An antibody Fv against a helix-turn-helix protein

The surface this antibody covers is mostly helical, with a short stretch of loop, and it mixes exposed hydrophobic side chains with charged ones. It belongs to a helix-turn-helix protein from Lentisphaerota, possibly to one domain of it. Every structure and outcome here is computed by a model, and none is measured.

The target: MPHPIRHQTVVLIGKLLHPLTESNLIPFPEYREIIAQLKHLAAQGTPVPNVVPKLVDMNEAAQMLGVSLANFKKLEPQLPFKRKMVGHAVRFRNTDIIHYILASDESSQTE

The starting Fv: VH: DVQLQESGPSLVKPSQTLSLTCSVTGDSNTDSLISWIRKFPGNRLEYMGYVWPLDLTFYNPSLKSRISITRDTSKNQYYLDLNSVTTEDTATYYCANSDTGYWGQGTLVTVSA VL: DIVLTQSPATLSVTPGNSVSLSCRASQSVSKYLHWYQQKSHESPRLLIKYADILDSGIPSRFRGRGRGTRFRLSINSVETEDFGMYFCQQTYSPTYTFGGGTKLEIK

In silico complex, binder last:
């Protein structure tokens, strides 16, 4: 996983980039968005991919993890995210699966 | 929802410092850009400056040697100091959340001998 | 500084008629142009953000358009509560600026 972005580094970047907004080299709204994203990364530690949230079935969830359906069923109690029921159908948020894929192996604890 | 309210003196003598407080209620978000704006007689609006998270401040160049904007996030209060005022600083002073477009009610400050 | 020029300075209208207000920027502000209304003895109220997006709770008779240097605020079928001052504001530069305002008054 990438080295954590410190809050102090975001502050330094903000101060260094601000003069570029005064000369219109960077539009001020873009500067504000850059700083907001950097603050988010410093708080979260890991970027989240830009994906459309949707609910996937158990087969697709297994495919996203690169395991068989049978292995997914064995792994599910150990995964850090929960199933979602839509009527009788078992579903999973694709973004939960992506967060799990992106997490470092040492942050994944079995319970 | 979010409310902003300006407070401070309504009359200040020339050469003194004008000091105003903006109290923000109904929102504890400290990431907002809080600004000071003034409206002169004749309806001209002037953006004075802001304080933004990371202690980034900006002051309108026309005021740069006389203005200070600070904050106390524990009290959710924002402060304006304008030094060496003249009668040309007579105006209605507003604080505003420039991200939401909410303004306080404004306070009229008259600079007069 | 980015100068915003509003015209006309005063616009007289009979309620029920439609009007259009102009704001011109001295350089491009892309879509970062906003419209405020200020009635007598009230604080400014945000009407339109980012050139053409109505703020929450603003009646649909208000409409913004434009990009770059030329912007307009339209009011379809003016109501008596619409009379007052209208200001444009840009947030493209860190020195936010306002136009000089257009006074909308009863004819």
């Amino acid at each position: 996983m990438p080295h954590p972005i410190r809050h102090q580094t975001v502050v330094l970047i903000g101060k260094l980039l601000h003069p570029l907004t005064e000369s219109n080299l960077i539009p001020f709204p873009e500067y504000r968005e850059i700083i907001a994203q950097l603050k988010h990364l410093a708080a979260q530690g890991t970027p989240v991919p830009n994906v459309v949230p949707k609910l996937v079935d158990m087969n697709e969830a297994a495919q996203m993890l690169g395991v068989s359906l049978a292995n997914f069923k064995k792994l599910e109690p150990q995964l850090p995210f929960k199933r979602k029921m839509v009527g009788h159908a078992v579903r999973f948020r694709n973004t939960d699966i992506i967060h799990y894929i992106l997490a470092s192996d040492e942050s994944s604890q079995t319970e | 929802d979010v409310q902003l309210q300006e407070s401070g003196p309504s009359l200040v003598k020339p050469s003194q410092t004008l000091s105003l407080t903006c109290s923000v209620t109904g929102d504890s978000n400290t990431d907002s850009l809080i600004s000071w704006i003034r409206k002169f007689p004749g309806n001209r609006l002037e953006y004075m400056g802001y304080v933004w998270p990371l202690d980034l401040t900006f002051y309108n160049p026309s005021l740069k040697s006389r203005i200070s904007i600070t904050r106390d996030t524990s009290k959710n209060q924002y402060y304006l100091d304008l030094n060496s005022v003249t009668t040309e600083d007579t105006a209605t002073y507003y604080c505003a959340n420039s991200d939401t477009g909410y303004w306080g009610q404004g306070t009229l400050v008259t600079v007069s001998a | 500084d980015i100068v915003l020029t509003q015209s006309p300075a005063t616009l007289s209208v009979t309620p029920g008629n439609s009007v259009s207000l102009s704001c011109r920027a001295s350089q491009s502000v892309s879509k970062y142009l906003h419209w405020y209304q200020q009635k007598s003895h009230e604080s400014p109220r945000l009407l339109i953000k980012y050139a053409d997006i109505l703020d929450s709770g603003i009646p649909s008779r208000f409409r913004g358009r434009g990009r770059g240097t030329r912007f307009r605020l339209s009011i379809n079928s003016v109501e008596t509560e619409d009379f007052g001052m209208y200001f444009c504001q840009q947030t493209y530069s860190p020195t936010y600026t306002f136009g000089g305002g257009t006074k909308l008054e009863i004819k």

Numbering runs sequentially along each chain. Binder residues are labelled heavy or light, and unlabelled residues belong to the target. Each design is made from the best so far, the incumbent, and compared with it.

We begin with serine in place of heavy Asp31 and glutamate in place of heavy Asp99, which form salt bridges with Lys39 and Arg32 respectively. From what the model says, the pair likely diminishes binding. No reliable pose emerges. Removing one charge or lengthening the other could upset the pairing, and we cannot tell which matters.

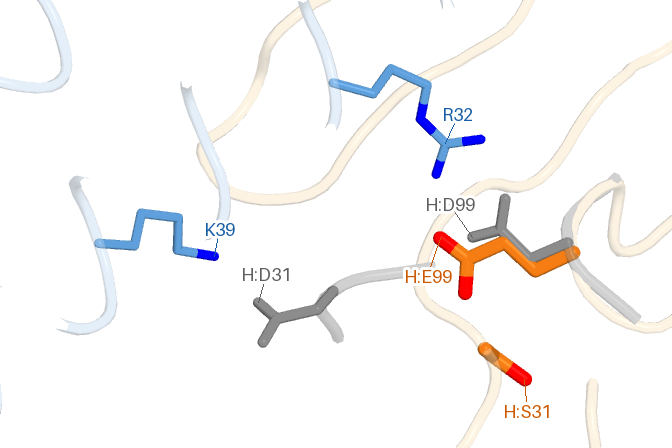
Heavy Ser31 and Glu99, laid onto the earlier pose near Arg32 and Lys39, with old side chains gray, new ones orange and the target blue. Only one of the repeated predictions is pictured each time, with dashes for its possible hydrogen bonds; the text counts only contacts that most of the models share.

Next comes glutamate in place of heavy Asp31, the partner of Lys39, with leucine in place of heavy Phe58, which rests against His18. The predicted outcome is essentially unchanged affinity, so the incumbent stays. Both contacts survive, presumably because acid replaces acid and one hydrophobe replaces another.

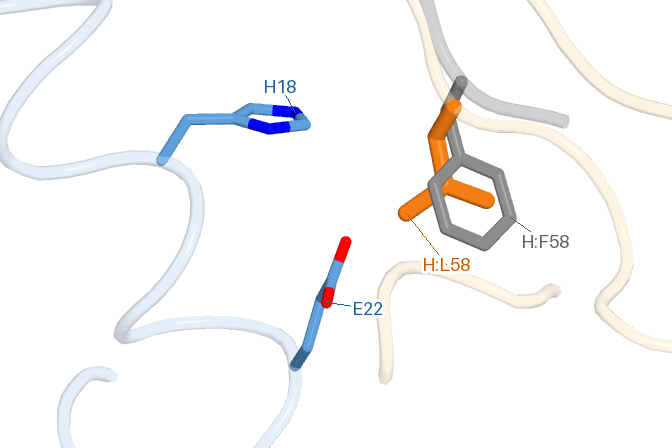
Leucine in place of heavy Phe58, with His18 and Glu22.

Now take methionine in place of light Tyr32, which touches Pro29, and leucine in place of light Pro94, which meets Thr21, Glu22 and Phe28. This variant's predicted affinity falls sharply. The model cannot place it with confidence, so contacts offer no explanation, and either substitution could be responsible.

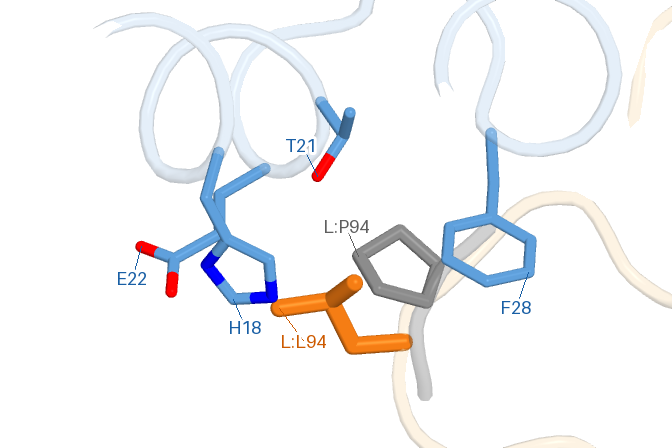
Leucine in place of light Pro94, with His18, Thr21, Glu22 and Phe28.

The next design has isoleucine in place of heavy Leu56, which lies on Gly14 and Lys15, and phenylalanine in place of light Tyr96, which lies on Phe28. Set against the incumbent, it is predicted to be a stronger binder, and both substitutions carry forward. Heavy Ile56 now meets Gly14 and His18, light Phe96 keeps Phe28, and heavy Leu33 loses touch with Arg32. The branched side chain may fit the helix better, or a ring without a hydroxyl may suit its nonpolar neighbour.

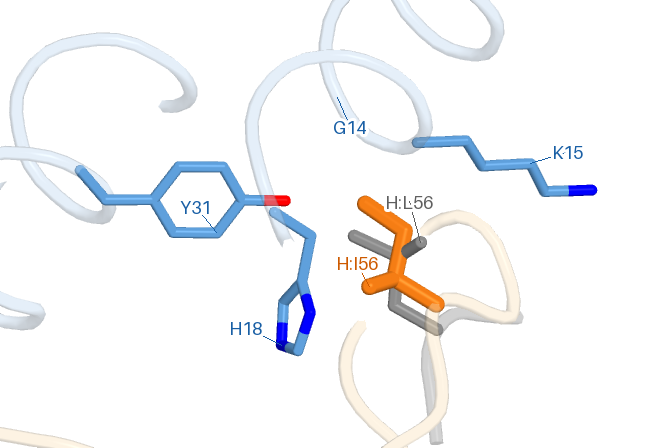
Isoleucine in place of heavy Leu56, with Gly14, Lys15, His18 and Tyr31.

We return to glutamate in place of heavy Asp31, opposite Lys39, now with tyrosine in place of heavy Trp52, which leans on Arg32. According to the prediction, this makes the binder worse at holding the target. Yet the salt bridge persists, heavy Tyr52 touches Arg32 and Ile35, and heavy Leu33 regains Arg32. The contacts do not explain the loss.

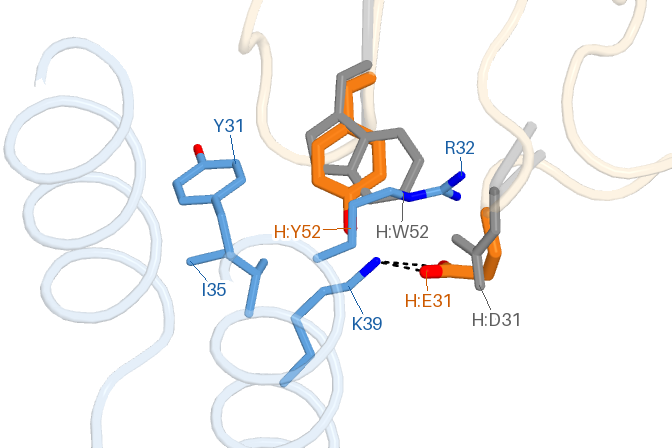
Heavy Tyr52 and Glu31, with Tyr31, Arg32, Ile35 and Lys39.

Consider isoleucine in place of heavy Leu33, beside Phe28, and leucine in place of light Tyr32, beside Pro29. The model says these likely weaken binding. Both new residues keep their partners, so the difference may lie in shape. Aromatic rings stack well on proline, and both designs lacking light Tyr32 have fared worse, though neither changed it alone.

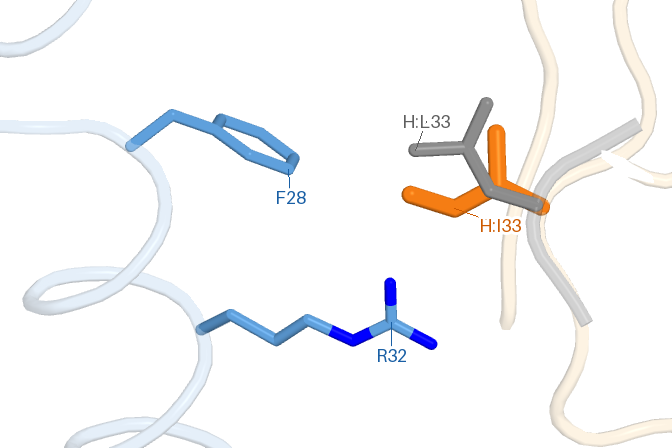
Isoleucine in place of heavy Leu33, with Phe28 and Arg32.

Here is a single substitution, lysine in place of light Pro94, which sits against Thr21, Glu22 and Phe28. The predicted outcome is a loss of affinity, and no dependable pose is found. Although Glu22 offers an opposite charge, lysine may be costly to bury next to Phe28.

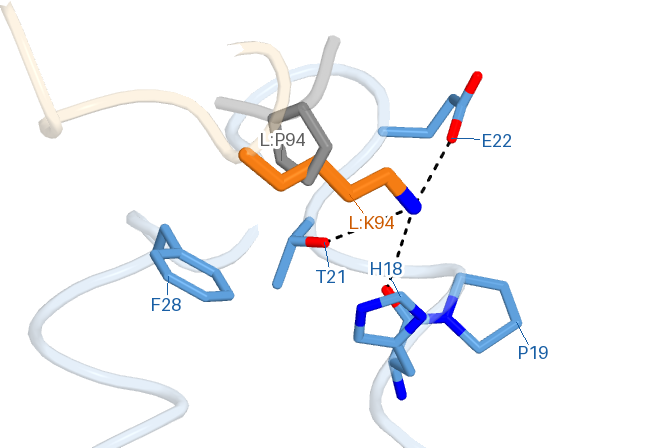
Lysine in place of light Pro94, with His18, Pro19, Thr21, Glu22 and Phe28.

Now we have proline in place of heavy Thr30, which makes no lasting contact, and phenylalanine in place of heavy Leu54, which touches Val11 and Lys39. The variant's computed affinity increases, and it becomes the incumbent. Heavy Phe54 spreads across Val10, Val11, Ile35 and Lys39, plausibly covering this hydrophobic patch more fully. Heavy Pro30 stays clear of the target but could contribute by stiffening its loop.

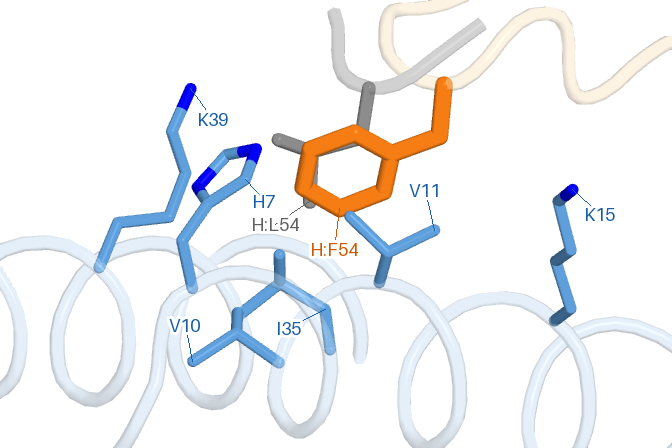
Phenylalanine in place of heavy Leu54, with His7, Val10, Val11, Lys15, Ile35 and Lys39.

Next is lysine in place of light Tyr92, which rests on Pro27 and makes a backbone-to-backbone hydrogen bond with Phe28. In the model this is about as good a binder as the incumbent, which we keep. Both interactions remain. The hydrogen bond needs no particular side chain, and the hydrocarbon stem of lysine can probably stand in for the ring.

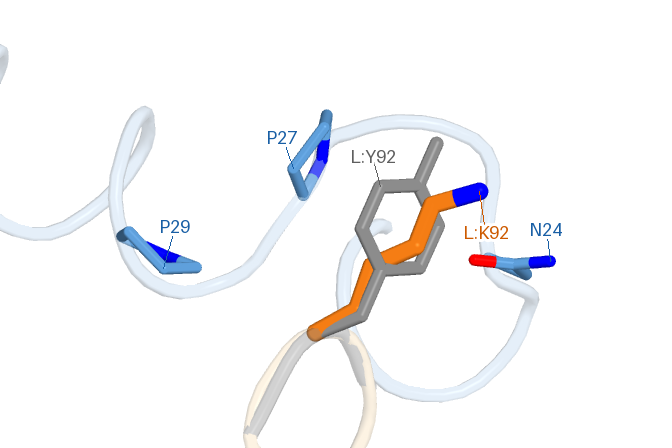
Lysine in place of light Tyr92, with the old binder laid onto the new pose, near Asn24, Pro27 and Pro29.

Then comes leucine in place of heavy Phe54, which covers Val10, Val11, Ile35 and Lys39, with valine in place of heavy Thr57, which grazes His18. The prediction is a poorer hold on the target. Heavy Leu54 reaches only the valines, and heavy Val57 makes no consistent contact. Heavy Leu33 picks up Arg32, but heavy Ile56 loses Lys15 and light Ser93 loses a hydrogen bond to the Thr21 backbone. This fits a preference for the ring at heavy position 54, without isolating it.

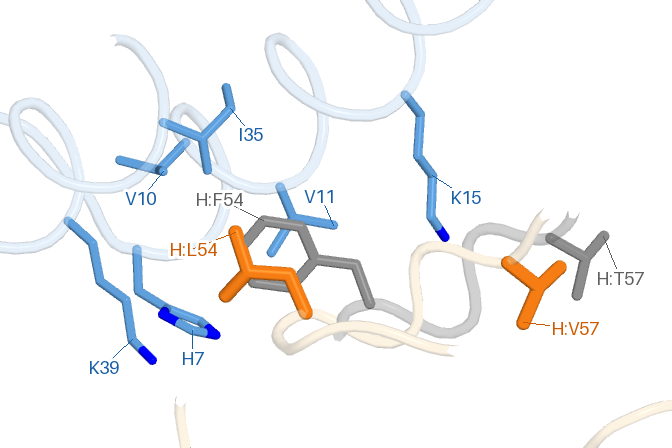
Heavy Leu54 and Val57, with His7, Val10, Val11, Lys15, Ile35 and Lys39.

Take tryptophan in place of heavy Ile56, which lies along Gly14, Lys15 and His18, and valine in place of light Thr91, which only brushes Phe28 and Pro29. From what the model says, binding likely diminishes. Heavy Trp56 trades His18 for Val11, light Val91 stays marginal, and light Tyr32 gains Pro27. The indole may be too bulky for the shallow space over Gly14, though the valine could share the blame.

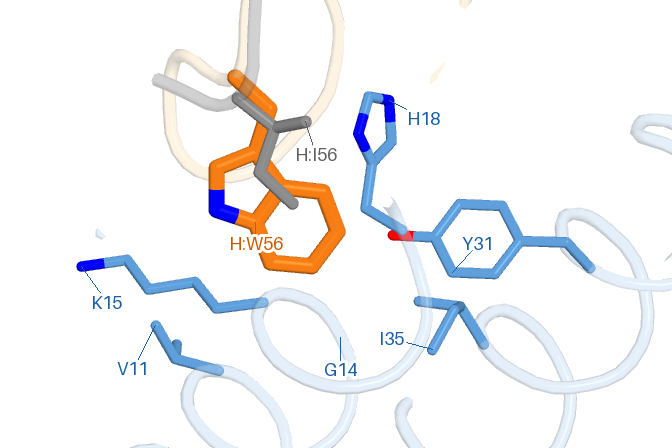
Tryptophan in place of heavy Ile56, with Val11, Gly14, Lys15, His18, Tyr31 and Ile35.

Now put valine in place of heavy Pro53, which has no regular contact with the target. The predicted outcome is a gain of affinity, and the valine carries forward. It touches Lys39, while heavy Leu33 again meets Arg32. Valine probably nestles against the nonpolar part of the lysine, and removing proline may also let the loop settle differently.

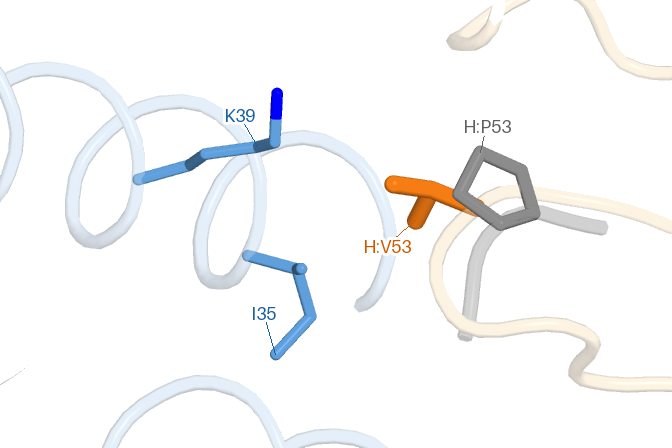
Valine in place of heavy Pro53, with Ile35 and Lys39.

We revisit tyrosine in place of heavy Trp52, this time alone, where the tryptophan spans Tyr31, Arg32 and Ile35. Predicted affinity is roughly maintained, and the incumbent stands. Heavy Tyr52 gives up Ile35 but keeps the others and hydrogen-bonds to Arg32. Elsewhere, light Pro94 gains Glu22 and heavy Leu33 loses Arg32. The new bond may offset the smaller ring, so the earlier loss with this tyrosine may reflect its companion substitution or the different background.

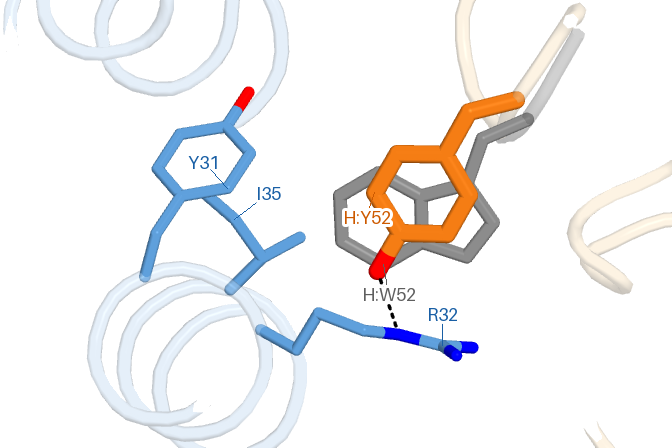
Tyrosine in place of heavy Trp52, with Tyr31, Arg32 and Ile35.

Leucine in place of light Pro94 also comes alone now, with the proline touching Thr21 and Phe28. Set against the incumbent, this variant is a stronger binder in the model, and it takes over. Light Leu94 adds Glu22, light Tyr92 adds Pro29, and heavy Leu33 slips off Arg32. Leucine seems to fill this niche better. The earlier sharp loss therefore casts suspicion on methionine at light position 32, although other positions have changed since.

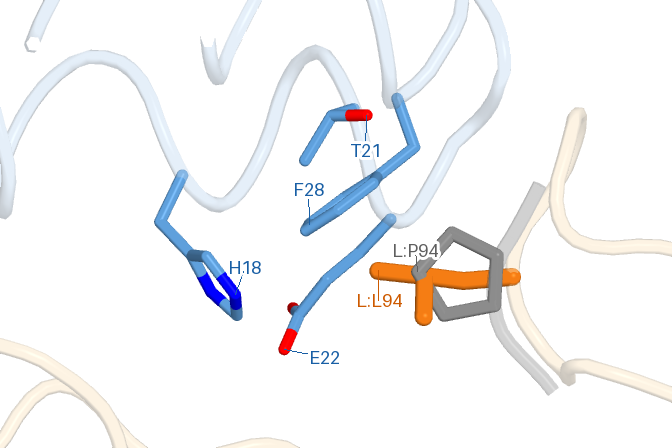
Leucine in place of light Pro94, with His18, Thr21, Glu22 and Phe28.

Next is tryptophan in place of heavy Ile34, which has no stable contact with the target. According to the prediction, the binder holds neither better nor worse, and we keep the isoleucine. The tryptophan also stays off the interface, which may be why it matters little. Heavy Leu33 gains Arg32, heavy Phe58 gains His18 and the light Leu94 backbone hydrogen-bonds to Asn24, without evident benefit.

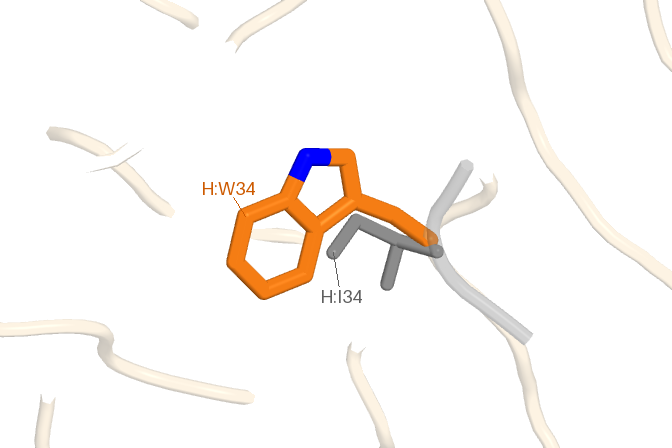
Tryptophan in place of heavy Ile34, with no target residue near enough to draw.

Consider methionine in place of light Leu94, which contacts Thr21, Glu22 and Phe28. The model says this likely diminishes binding. Methionine keeps those partners and adds His18 and Tyr31, while heavy Phe58 and the heavy Thr57 backbone also engage His18. These additions do not explain a loss; perhaps the flexible side chain costs more to hold still.

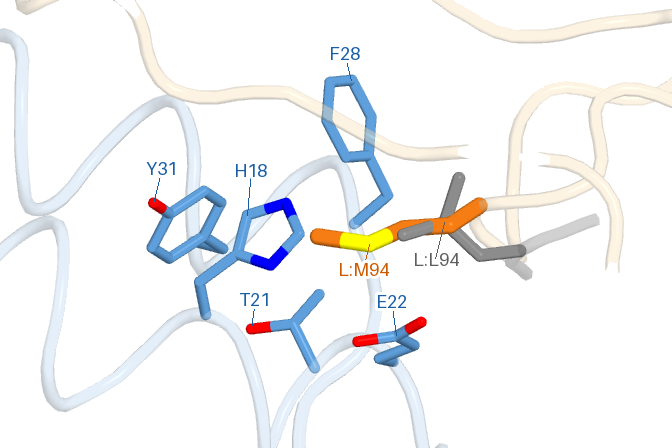
Methionine in place of light Leu94, with His18, Thr21, Glu22, Phe28 and Tyr31.

The best design overall thus carries heavy Pro30, Val53, Phe54 and Ile56, and light Leu94 and Phe96. Its interface is modelled with confidence, and it is predicted to bind far better than the start.

Its sequence: VH: DVQLQESGPSLVKPSQTLSLTCSVTGDSNPDSLISWIRKFPGNRLEYMGYVWVFDITFYNPSLKSRISITRDTSKNQYYLDLNSVTTEDTATYYCANSDTGYWGQGTLVTVSA VL: DIVLTQSPATLSVTPGNSVSLSCRASQSVSKYLHWYQQKSHESPRLLIKYADILDSGIPSRFRGRGRGTRFRLSINSVETEDFGMYFCQQTYSLTFTFGGGTKLEIK

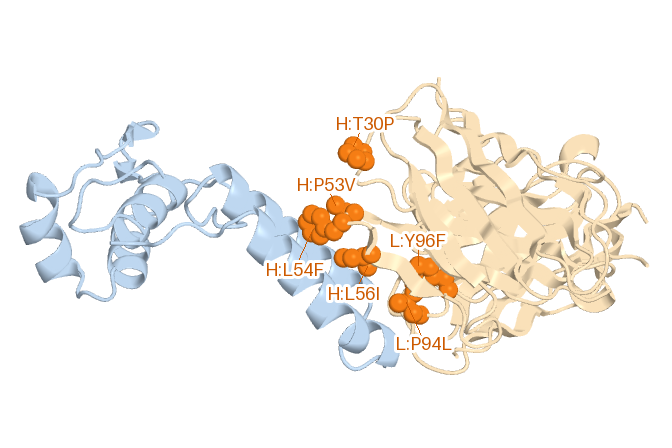
The whole final complex, with the target pale blue, the binder pale orange and the substituted side chains as orange spheres.

So what does this target want? The predictions favor a nonpolar enclosure around Phe28, supplied by heavy Leu33, heavy Tyr50, light Leu94 and light Phe96. Along the helices they favor heavy Phe54 over Val10 and Val11, a compact heavy Ile56 over Gly14, heavy Val53 against Lys39, and tryptophan or tyrosine at heavy position 52 against Tyr31 and Arg32. The favored design also keeps acids at heavy positions 31 and 99 for Lys39 and Arg32, light Tyr32 on Pro29, and the backbone bond from light position 92, where the side chain is more negotiable.

The predictions argue against lysine or methionine at light position 94. Less firmly, because those substitutions came in pairs, they discourage disturbing both salt bridges, removing the ring at light position 32 or heavy position 54, and putting tryptophan at heavy position 56. Throughout, they appear to reward a well-fitting shape more than a longer list of contacts.